# Shaping a minibinder for a CGGC domain-containing protein

The target is a CGGC domain-containing protein, with this sequence: MKKIAILACKMIREQNLCPADAKCLVALSRKEGEFERYKNDDVSILGIMDCGGCEGNKTRAICSLLLFKTQLVALKENIDVLHIGTCMMKFCPRKDDIIAAVKEKAGIEIIEGTHKYAPPTIFGN

The starting minibinder has this sequence: QSEEELEEEIIDVMEEILKFFEEFIAAMETGGSPEELKKLSEKARDILSRMDRIIEENGLPEDSDVTVMFKDYQAEIREVLEKLQ

A model of the two together, with the target as the first chain:
Amino acid sequence: MKKIAILACKMIREQNLCPADAKCLVALSRKEGEFERYKNDDVSILGIMDCGGCEGNKTRAICSLLLFKTQLVALKENIDVLHIGTCMMKFCPRKDDIIAAVKEKAGIEIIEGTHKYAPPTIFGN
Amino acid sequence: QSEEELEEEIIDVMEEILKFFEEFIAAMETGGSPEELKKLSEKARDILSRMDRIIEENGLPEDSDVTVMFKDYQAEIREVLEKLQ
């Protein structure tokens, strides 16, 4: 059983450009996009976290990861893989710095991407 | 330099909090010896002090995100510390 989490863009979530993280959850349930790697495996998602905000630095993303891992410890759980959401890969100007920082502190496999569906702007404004 | 140094201090103490809770859960599941529980209590007190020092030495406002987060974790650690004694 692979236990995964997703790191998503806080701005996209707060502006309701990807309501309820549905694109990531649908892609996971169908094992599409970067989740095709799990087609022959059991996979469980333990959470969808965000980067903490654009007004910060890489520190917000690391703190979000550490807070999430601390909560998992209390639940006697862990994660094997962290997926960087497609929203971050397409729209975050700091993604490379955040990914590098998270890799240094995570101690787990990092996969860049989740779904391959239409970008968040499909609903306009 | 103080912003990068502060960021590293925050991350370091957060990692210690994570390790502390890992050790605490393991001890509760396996039955910790009196010596193990005393070591955990000492670690808890050290973490509480480091969080206070980070807030004070860097002049962090009471309503800052870091201060609020640290105070919440301090409350959790104090609850665990009471169970260890």

Every structure and binding outcome here is a computational prediction, and none has been measured.

## Along the binder's first helix

Let's talk about I10V, which trims a methyl group from an isoleucine in helix 1. The starting design has no reliable placement on the target, so I10 has no contacts we can assign. The swap leaves predicted binding about the same. The mutant doesn't settle into place either, and we keep the starting design.

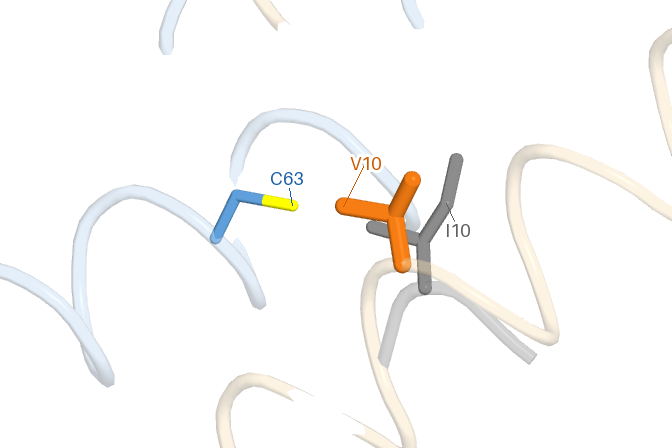
I10V near the target's C63, with the old side chain in gray, the new one in orange and target residues in blue. In every panel, a dashed line is a polar contact in that particular model; the description keeps to bonds found in a majority of the models.

E22G removes a glutamate side chain farther along the helix, again with no known partner. In this mutant, the binder's predicted hold on the target is weaker. Its placement remains uncertain, so contacts can't explain the result, though glycine generally makes helices less stable.

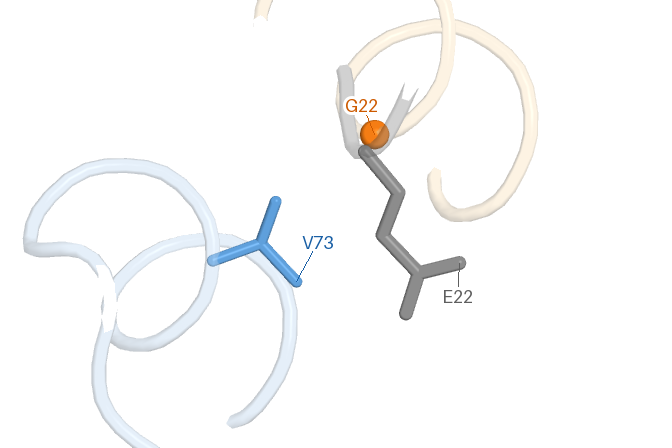
E22G beside the target's V73.

Next, I11V shortens an isoleucine while E15F replaces an acid with an aromatic ring. Neither old residue has defined contacts. With these swaps, the modelled complex seems more loosely bound. There is still no dependable pose, and we can't tell which swap is responsible.

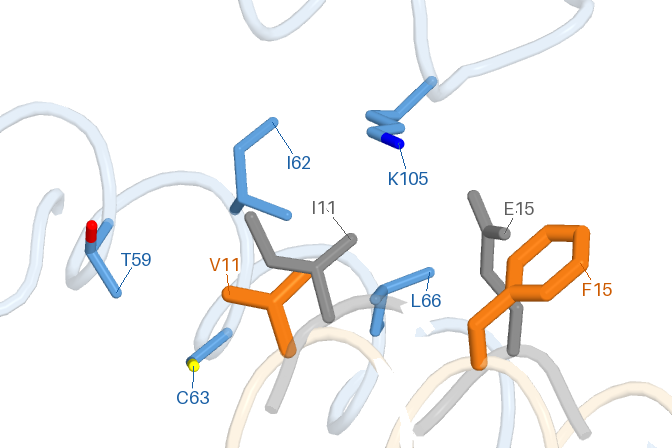
I11V and E15F with the target's T59, I62, C63, L66 and K105.

E15R reverses the charge of that same unplaced glutamate. Set against the starting design, this mutant is a weaker predicted binder. It has no clear pose to inspect, but the lone swap hints that a positive charge is unwelcome here. The starting design remains our reference.

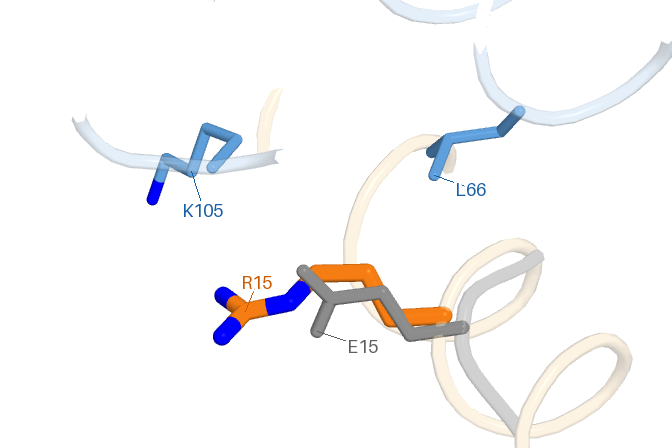
E15R with the target's L66 and K105.

## The two ends of helix 1

L6V and E7D shorten neighboring side chains early in helix 1, and L37R adds a charge to helix 2. None of the old residues has an established partner. Against the target, this mutant is predicted to perform better, and it becomes the best design so far.

The binder now has a well-defined pose. Its D7 hydrogen-bonds to the target's T59 and rests against it, while V6 and R37 make no consistent contact. A short acid may be well placed to reach the threonine's hydroxyl, but with the swaps arriving together, D7 can't take sole credit.

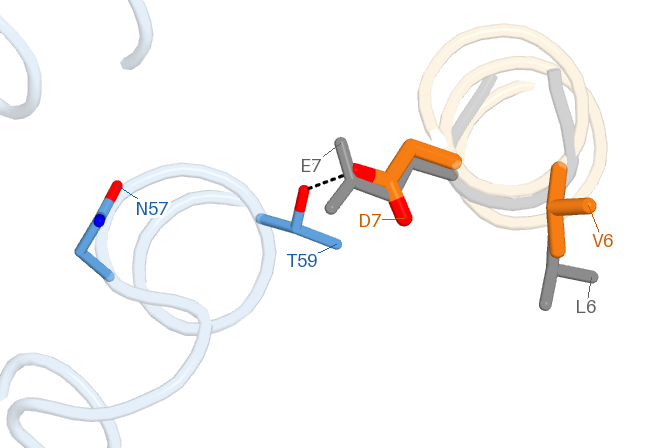
E7D and L6V, shown with the target's N57 and T59.

Near the other end of the helix, I25V trims an isoleucine that lies against the target's K76. The swap renders the binder stickier in the prediction, so we carry it forward.

V25 touches the target's V73 as well as K76, and the distant D7 gains a hydrogen bond to the target's N57. The smaller side chain may let the whole helix seat more snugly.

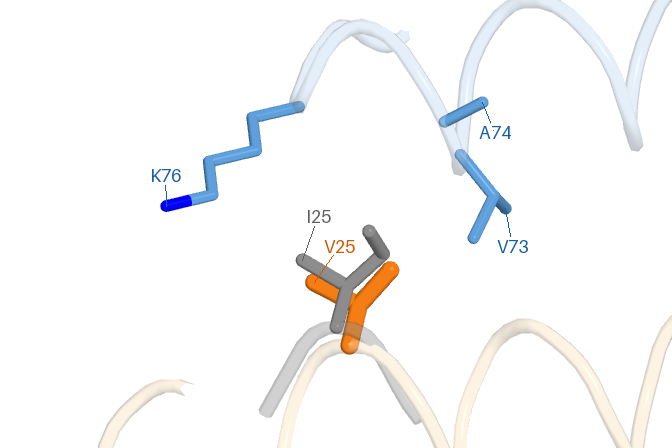
I25V among the target's V73, A74 and K76.

## Around the target's T70 and V73

Let's talk about L18T, V25M and Y73F together. In the best design so far, L18 sits against the target's K69 and T70, V25 against its V73 and K76, and the binder's Y73, on helix 3, against its L67 and T70. The combination badly hurts predicted binding.

The binder no longer has a clear placement. Threonine offers less nonpolar surface than leucine, methionine lengthens a side chain that just benefited from trimming, and phenylalanine drops a hydroxyl. Any of these could contribute.

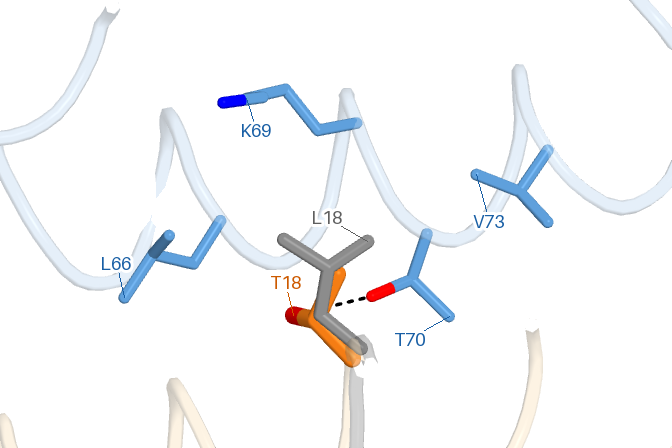
L18T with the target's L66, K69, T70 and V73.

L18M puts a flexible chain in place of the leucine touching the target's K69 and T70, while E22W puts a large ring in place of the glutamate touching its V73. In this mutant, the predicted hold on the target is much weaker. No reliable pose emerges. Methionine may fit less well than branched leucine, or tryptophan may crowd the interface.

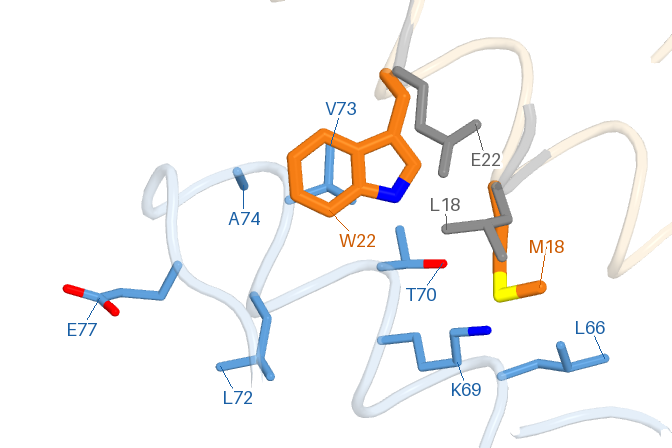
L18M and E22W laid onto the earlier design's pose, with the target's L66, K69, T70, L72, V73, A74 and E77.

E29K reverses the charge of a glutamate that forms a salt bridge with the target's K76. Alongside it, Y73W enlarges the ring resting on the target's L67 and T70. With both, the modelled complex seems more loosely bound.

K29 has no lasting contact, as might be expected of a lysine facing another lysine. W73 keeps the tyrosine's partners, and the binder's M69 picks up the target's L67, but D7 loses the target's N57 and M14 loses its C63. The broken salt bridge is a plausible cause, though the larger ring may also shift the fit.

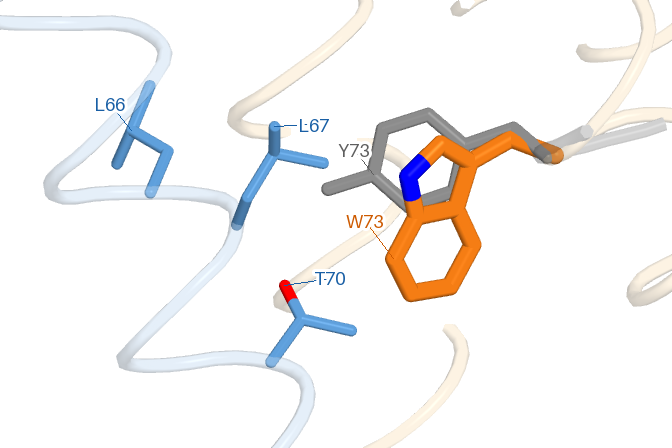
Y73W with the target's L66, L67 and T70.

## The acidic side chains of helix 1

D7R replaces the aspartate that hydrogen-bonds to the target's N57 and T59. E15Y replaces a glutamate that lies against the target's L66 and K105 and forms a salt bridge with that lysine. Set against the best design so far, this mutant is a far weaker predicted binder.

Its position on the target becomes uncertain. Both swaps remove an acid that had a polar partner, which probably matters against a surface so rich in lysine and arginine.

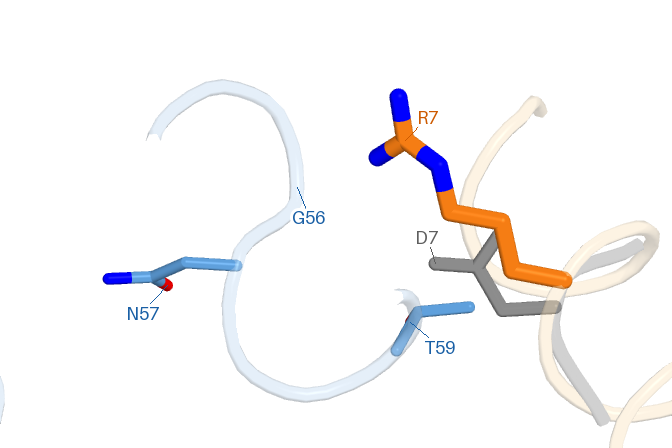
D7R near the target's G56, N57 and T59.

L18Y brings an aromatic ring to the leucine's spot on the target's K69 and T70, and E29Q neutralizes the glutamate paired with its K76. The mutant is predicted to perform far worse than the best design so far. It has no settled pose. Glutamine keeps glutamate's shape but can't form a salt bridge, and tyrosine needs more room than leucine, so both swaps are suspects.

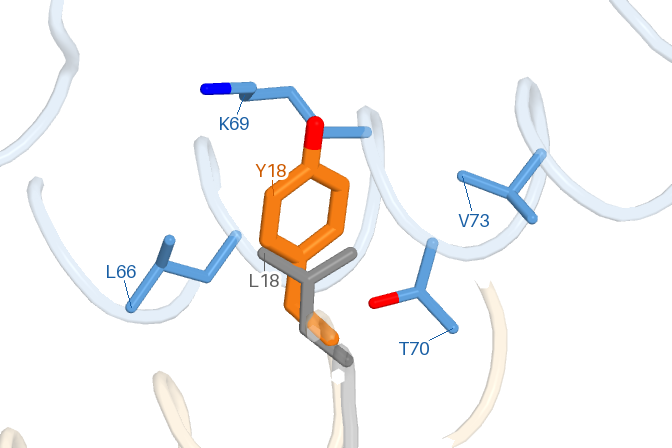
L18Y with the target's L66, K69, T70 and V73.

E15L, on its own, puts a nonpolar side chain where glutamate meets the target's L66 and pairs with its K105. The swap renders the binder less sticky in the prediction.

L15 still touches both residues, but the salt bridge is gone. The target's K105 now pairs with the binder's E8 and touches I11, while L18 loses the target's T70. A substitute salt bridge apparently doesn't make up for the original, which suggests that position 15 needs charge as well as packing.

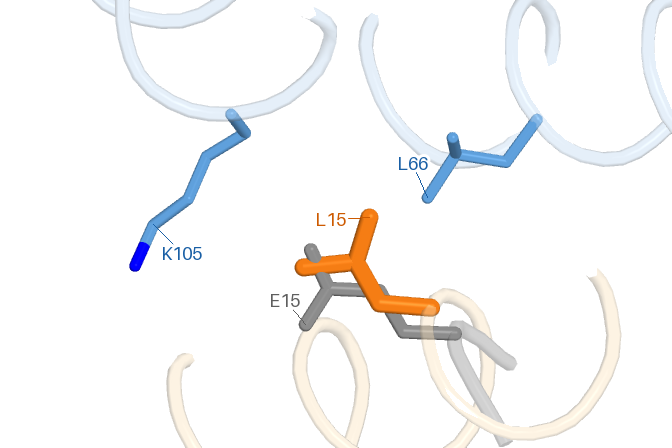
E15L with the target's L66 and K105.

## Helix 3 and the middle of helix 1

Let's talk about P34E and Y73L. The binder's P34, in helix 2, has no regular contact with the target, while its Y73 rests on the target's L67 and T70. The pair helps predicted binding, and this mutant becomes the best design so far.

L73 touches only the target's L67, E34 stays out of the interface, and M14 loses the target's C63. These contacts don't explain the gain. Leucine may be a more comfortable fit than a ring, or the added negative charge may suit this basic target.

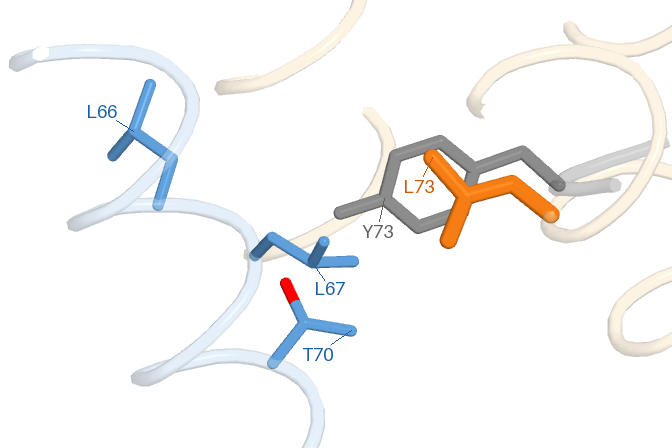
Y73L with the target's L66, L67 and T70.

E15K puts a lysine in place of the glutamate that touches the target's L66 and pairs with its K105. In this mutant, the predicted hold on the target is much weaker, and the defined pose is lost.

The likely reason is that attraction to K105 turns into repulsion. That fits the earlier setback with arginine, and every other replacement of E15 has also given up the negative charge and fared worse.

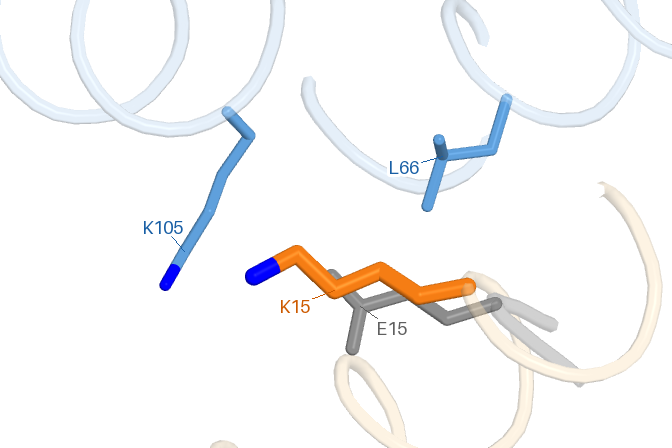
E15K with the target's L66 and K105.

I11M replaces a branched side chain nestled against the target's T59 and I62, and L73T shrinks the leucine on its L67. With these swaps, the modelled complex seems far more loosely bound. The binder can't be placed with any certainty. Methionine may fit less neatly than isoleucine, and small, polar threonine may cover the target's leucine poorly.

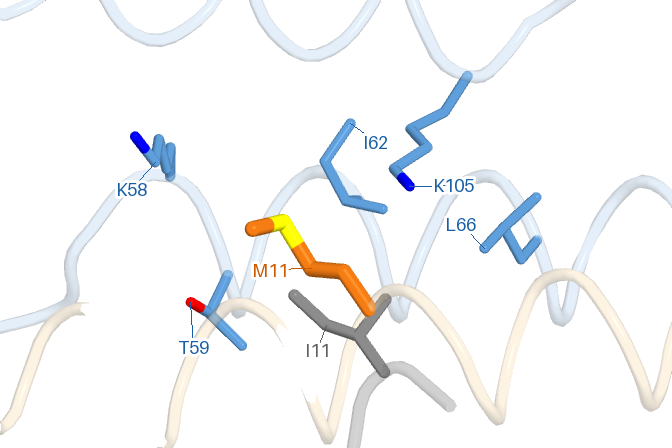
I11M with the target's K58, T59, I62, L66 and K105.

L18Y, E22L and V25W remodel successive turns of helix 1. Beforehand, L18 touches the target's K69 and T70, E22 its V73, and V25 its V73 and K76. Set against the best design so far, this mutant is a weaker predicted binder.

All the new side chains gather on the target's V73. Y18 keeps K69 but gives up T70, and W25 trades K76 for the target's A74. Extra nonpolar bulk seems to displace useful contacts. Still, a pose survives, so tyrosine at 18 doesn't always prevent docking.

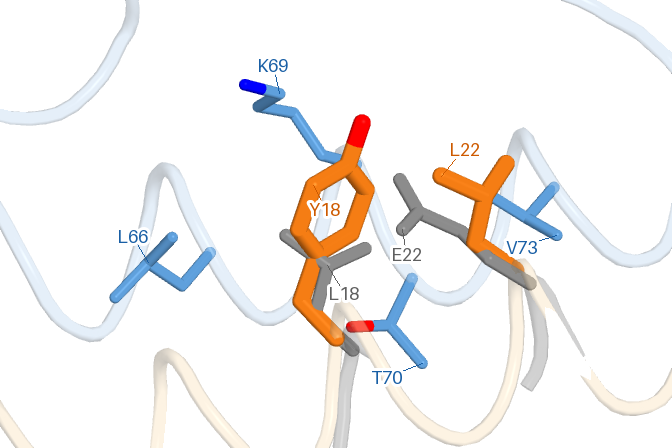
L18Y and E22L with the target's L66, K69, T70 and V73.

## The binder's N-terminal stretch

E3Q and E56N replace glutamates in helices 1 and 2 with neutral amides. Neither glutamate has a persistent contact with the target. This mutant is predicted to perform better than the best design so far, and takes its place.

Q3 and N56 stay clear of the interface too, although E29 now packs against its salt-bridge partner, the target's K76. The effect is presumably indirect. It also suggests that more negative charge overall isn't automatically better.

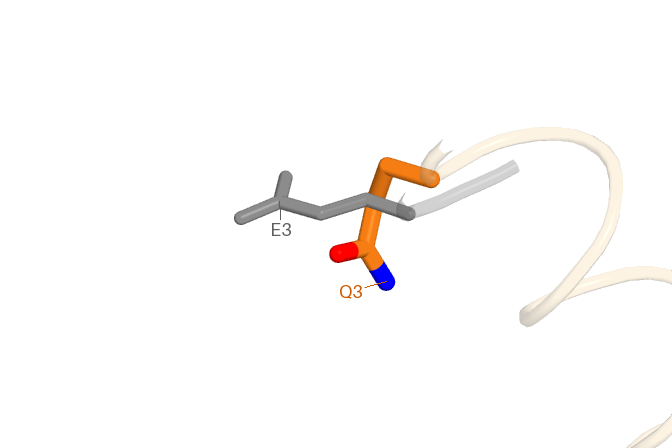
E3Q, with no target residue close enough to be drawn.

I11Y puts a ring where isoleucine meets the target's T59 and I62, while F21L removes the ring that rests on its T70. Together they render the binder far less sticky in the prediction, with no dependable pose. One site may be overfilled and the other underfilled, but the pair can't tell us which matters more.

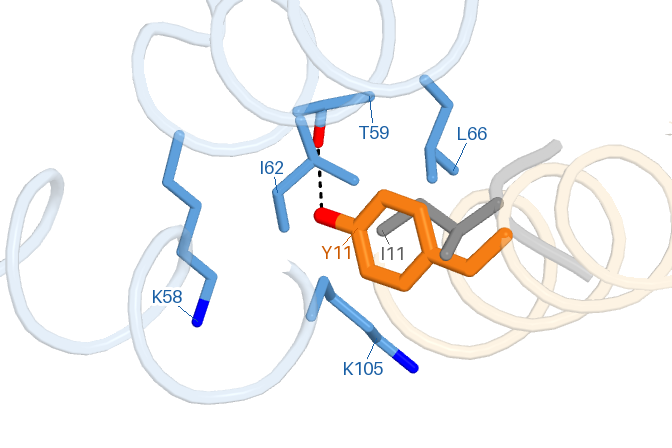
I11Y with the target's K58, T59, I62, L66 and K105.

Let's talk about I10L and I11M. The binder's I10 only grazes the target's T59 and C63, whereas I11 sits against its T59 and I62. The pair sharply hurts predicted binding, and the placement again becomes uncertain.

I11M has now appeared in separate mutants that both fall far behind, and it replaces the more engaged residue here. That makes it the likelier cause, although it is never tested alone.

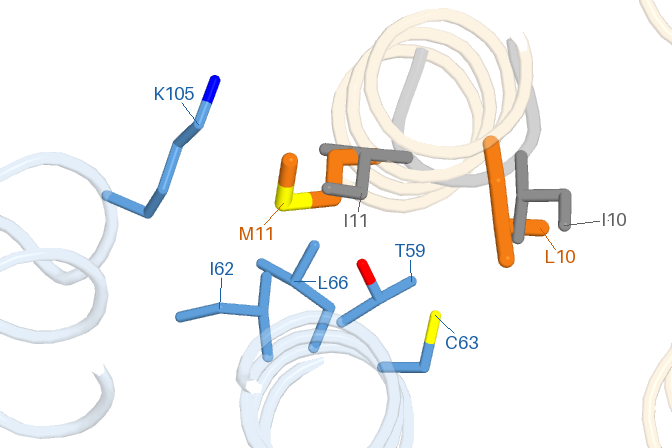
I11M and I10L with the target's T59, I62, C63, L66 and K105.

## The whole interface

The best design overall carries E3Q, L6V, E7D, I25V, P34E, L37R, E56N and Y73L. It is predicted to bind far better than the starting design, with a well-defined interface.

Its sequence is: QSQEEVDEEIIDVMEEILKFFEEFVAAMETGGSEEERKKLSEKARDILSRMDRIINENGLPEDSDVTVMFKDLQAEIREVLEKLQ

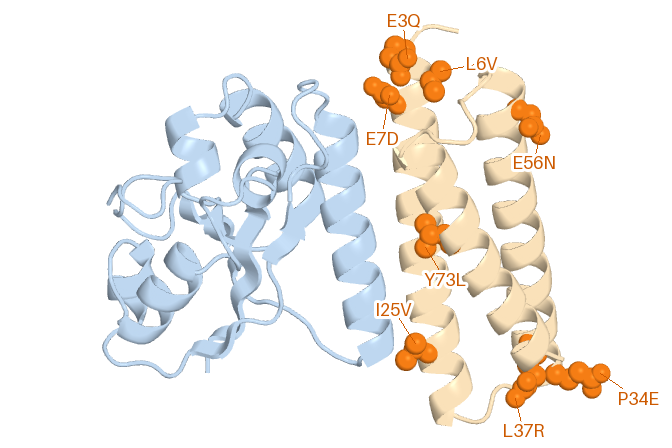
The final complex, with the target in pale blue, the binder in pale orange and side chains that differ from the start as orange spheres.

The predictions favor a strip of nonpolar side chains along the binder's helix 1. I11 meets the target's T59 and I62, M14 its L66 and L67, L18 its K69 and T70, F21 its T70, and V25 its V73 and K76. E22 also leans on the target's V73. From helix 3, M69 covers the target's C63 and L67, and L73 joins it on L67.

They also favor acids placed beside specific partners. D7 hydrogen-bonds to the target's T59, while E15, E29 and D65 form salt bridges with its K105, K76 and R60, respectively. The case is strongest for E15, where single swaps all lower predicted binding. M14, D65 and M69 are never varied, so their roles rest on the modelled structure alone.

Size appears to matter as well. Valine is favored over isoleucine at binder position 25, and, on the evidence of combined swaps, the predictions lean toward isoleucine at 11 and leucine at 18 and 73. They argue against glycine at 22, against removing or reversing the interface acids, and against adding bulky rings to a strip that seems to fit best with mostly medium-sized, branched side chains.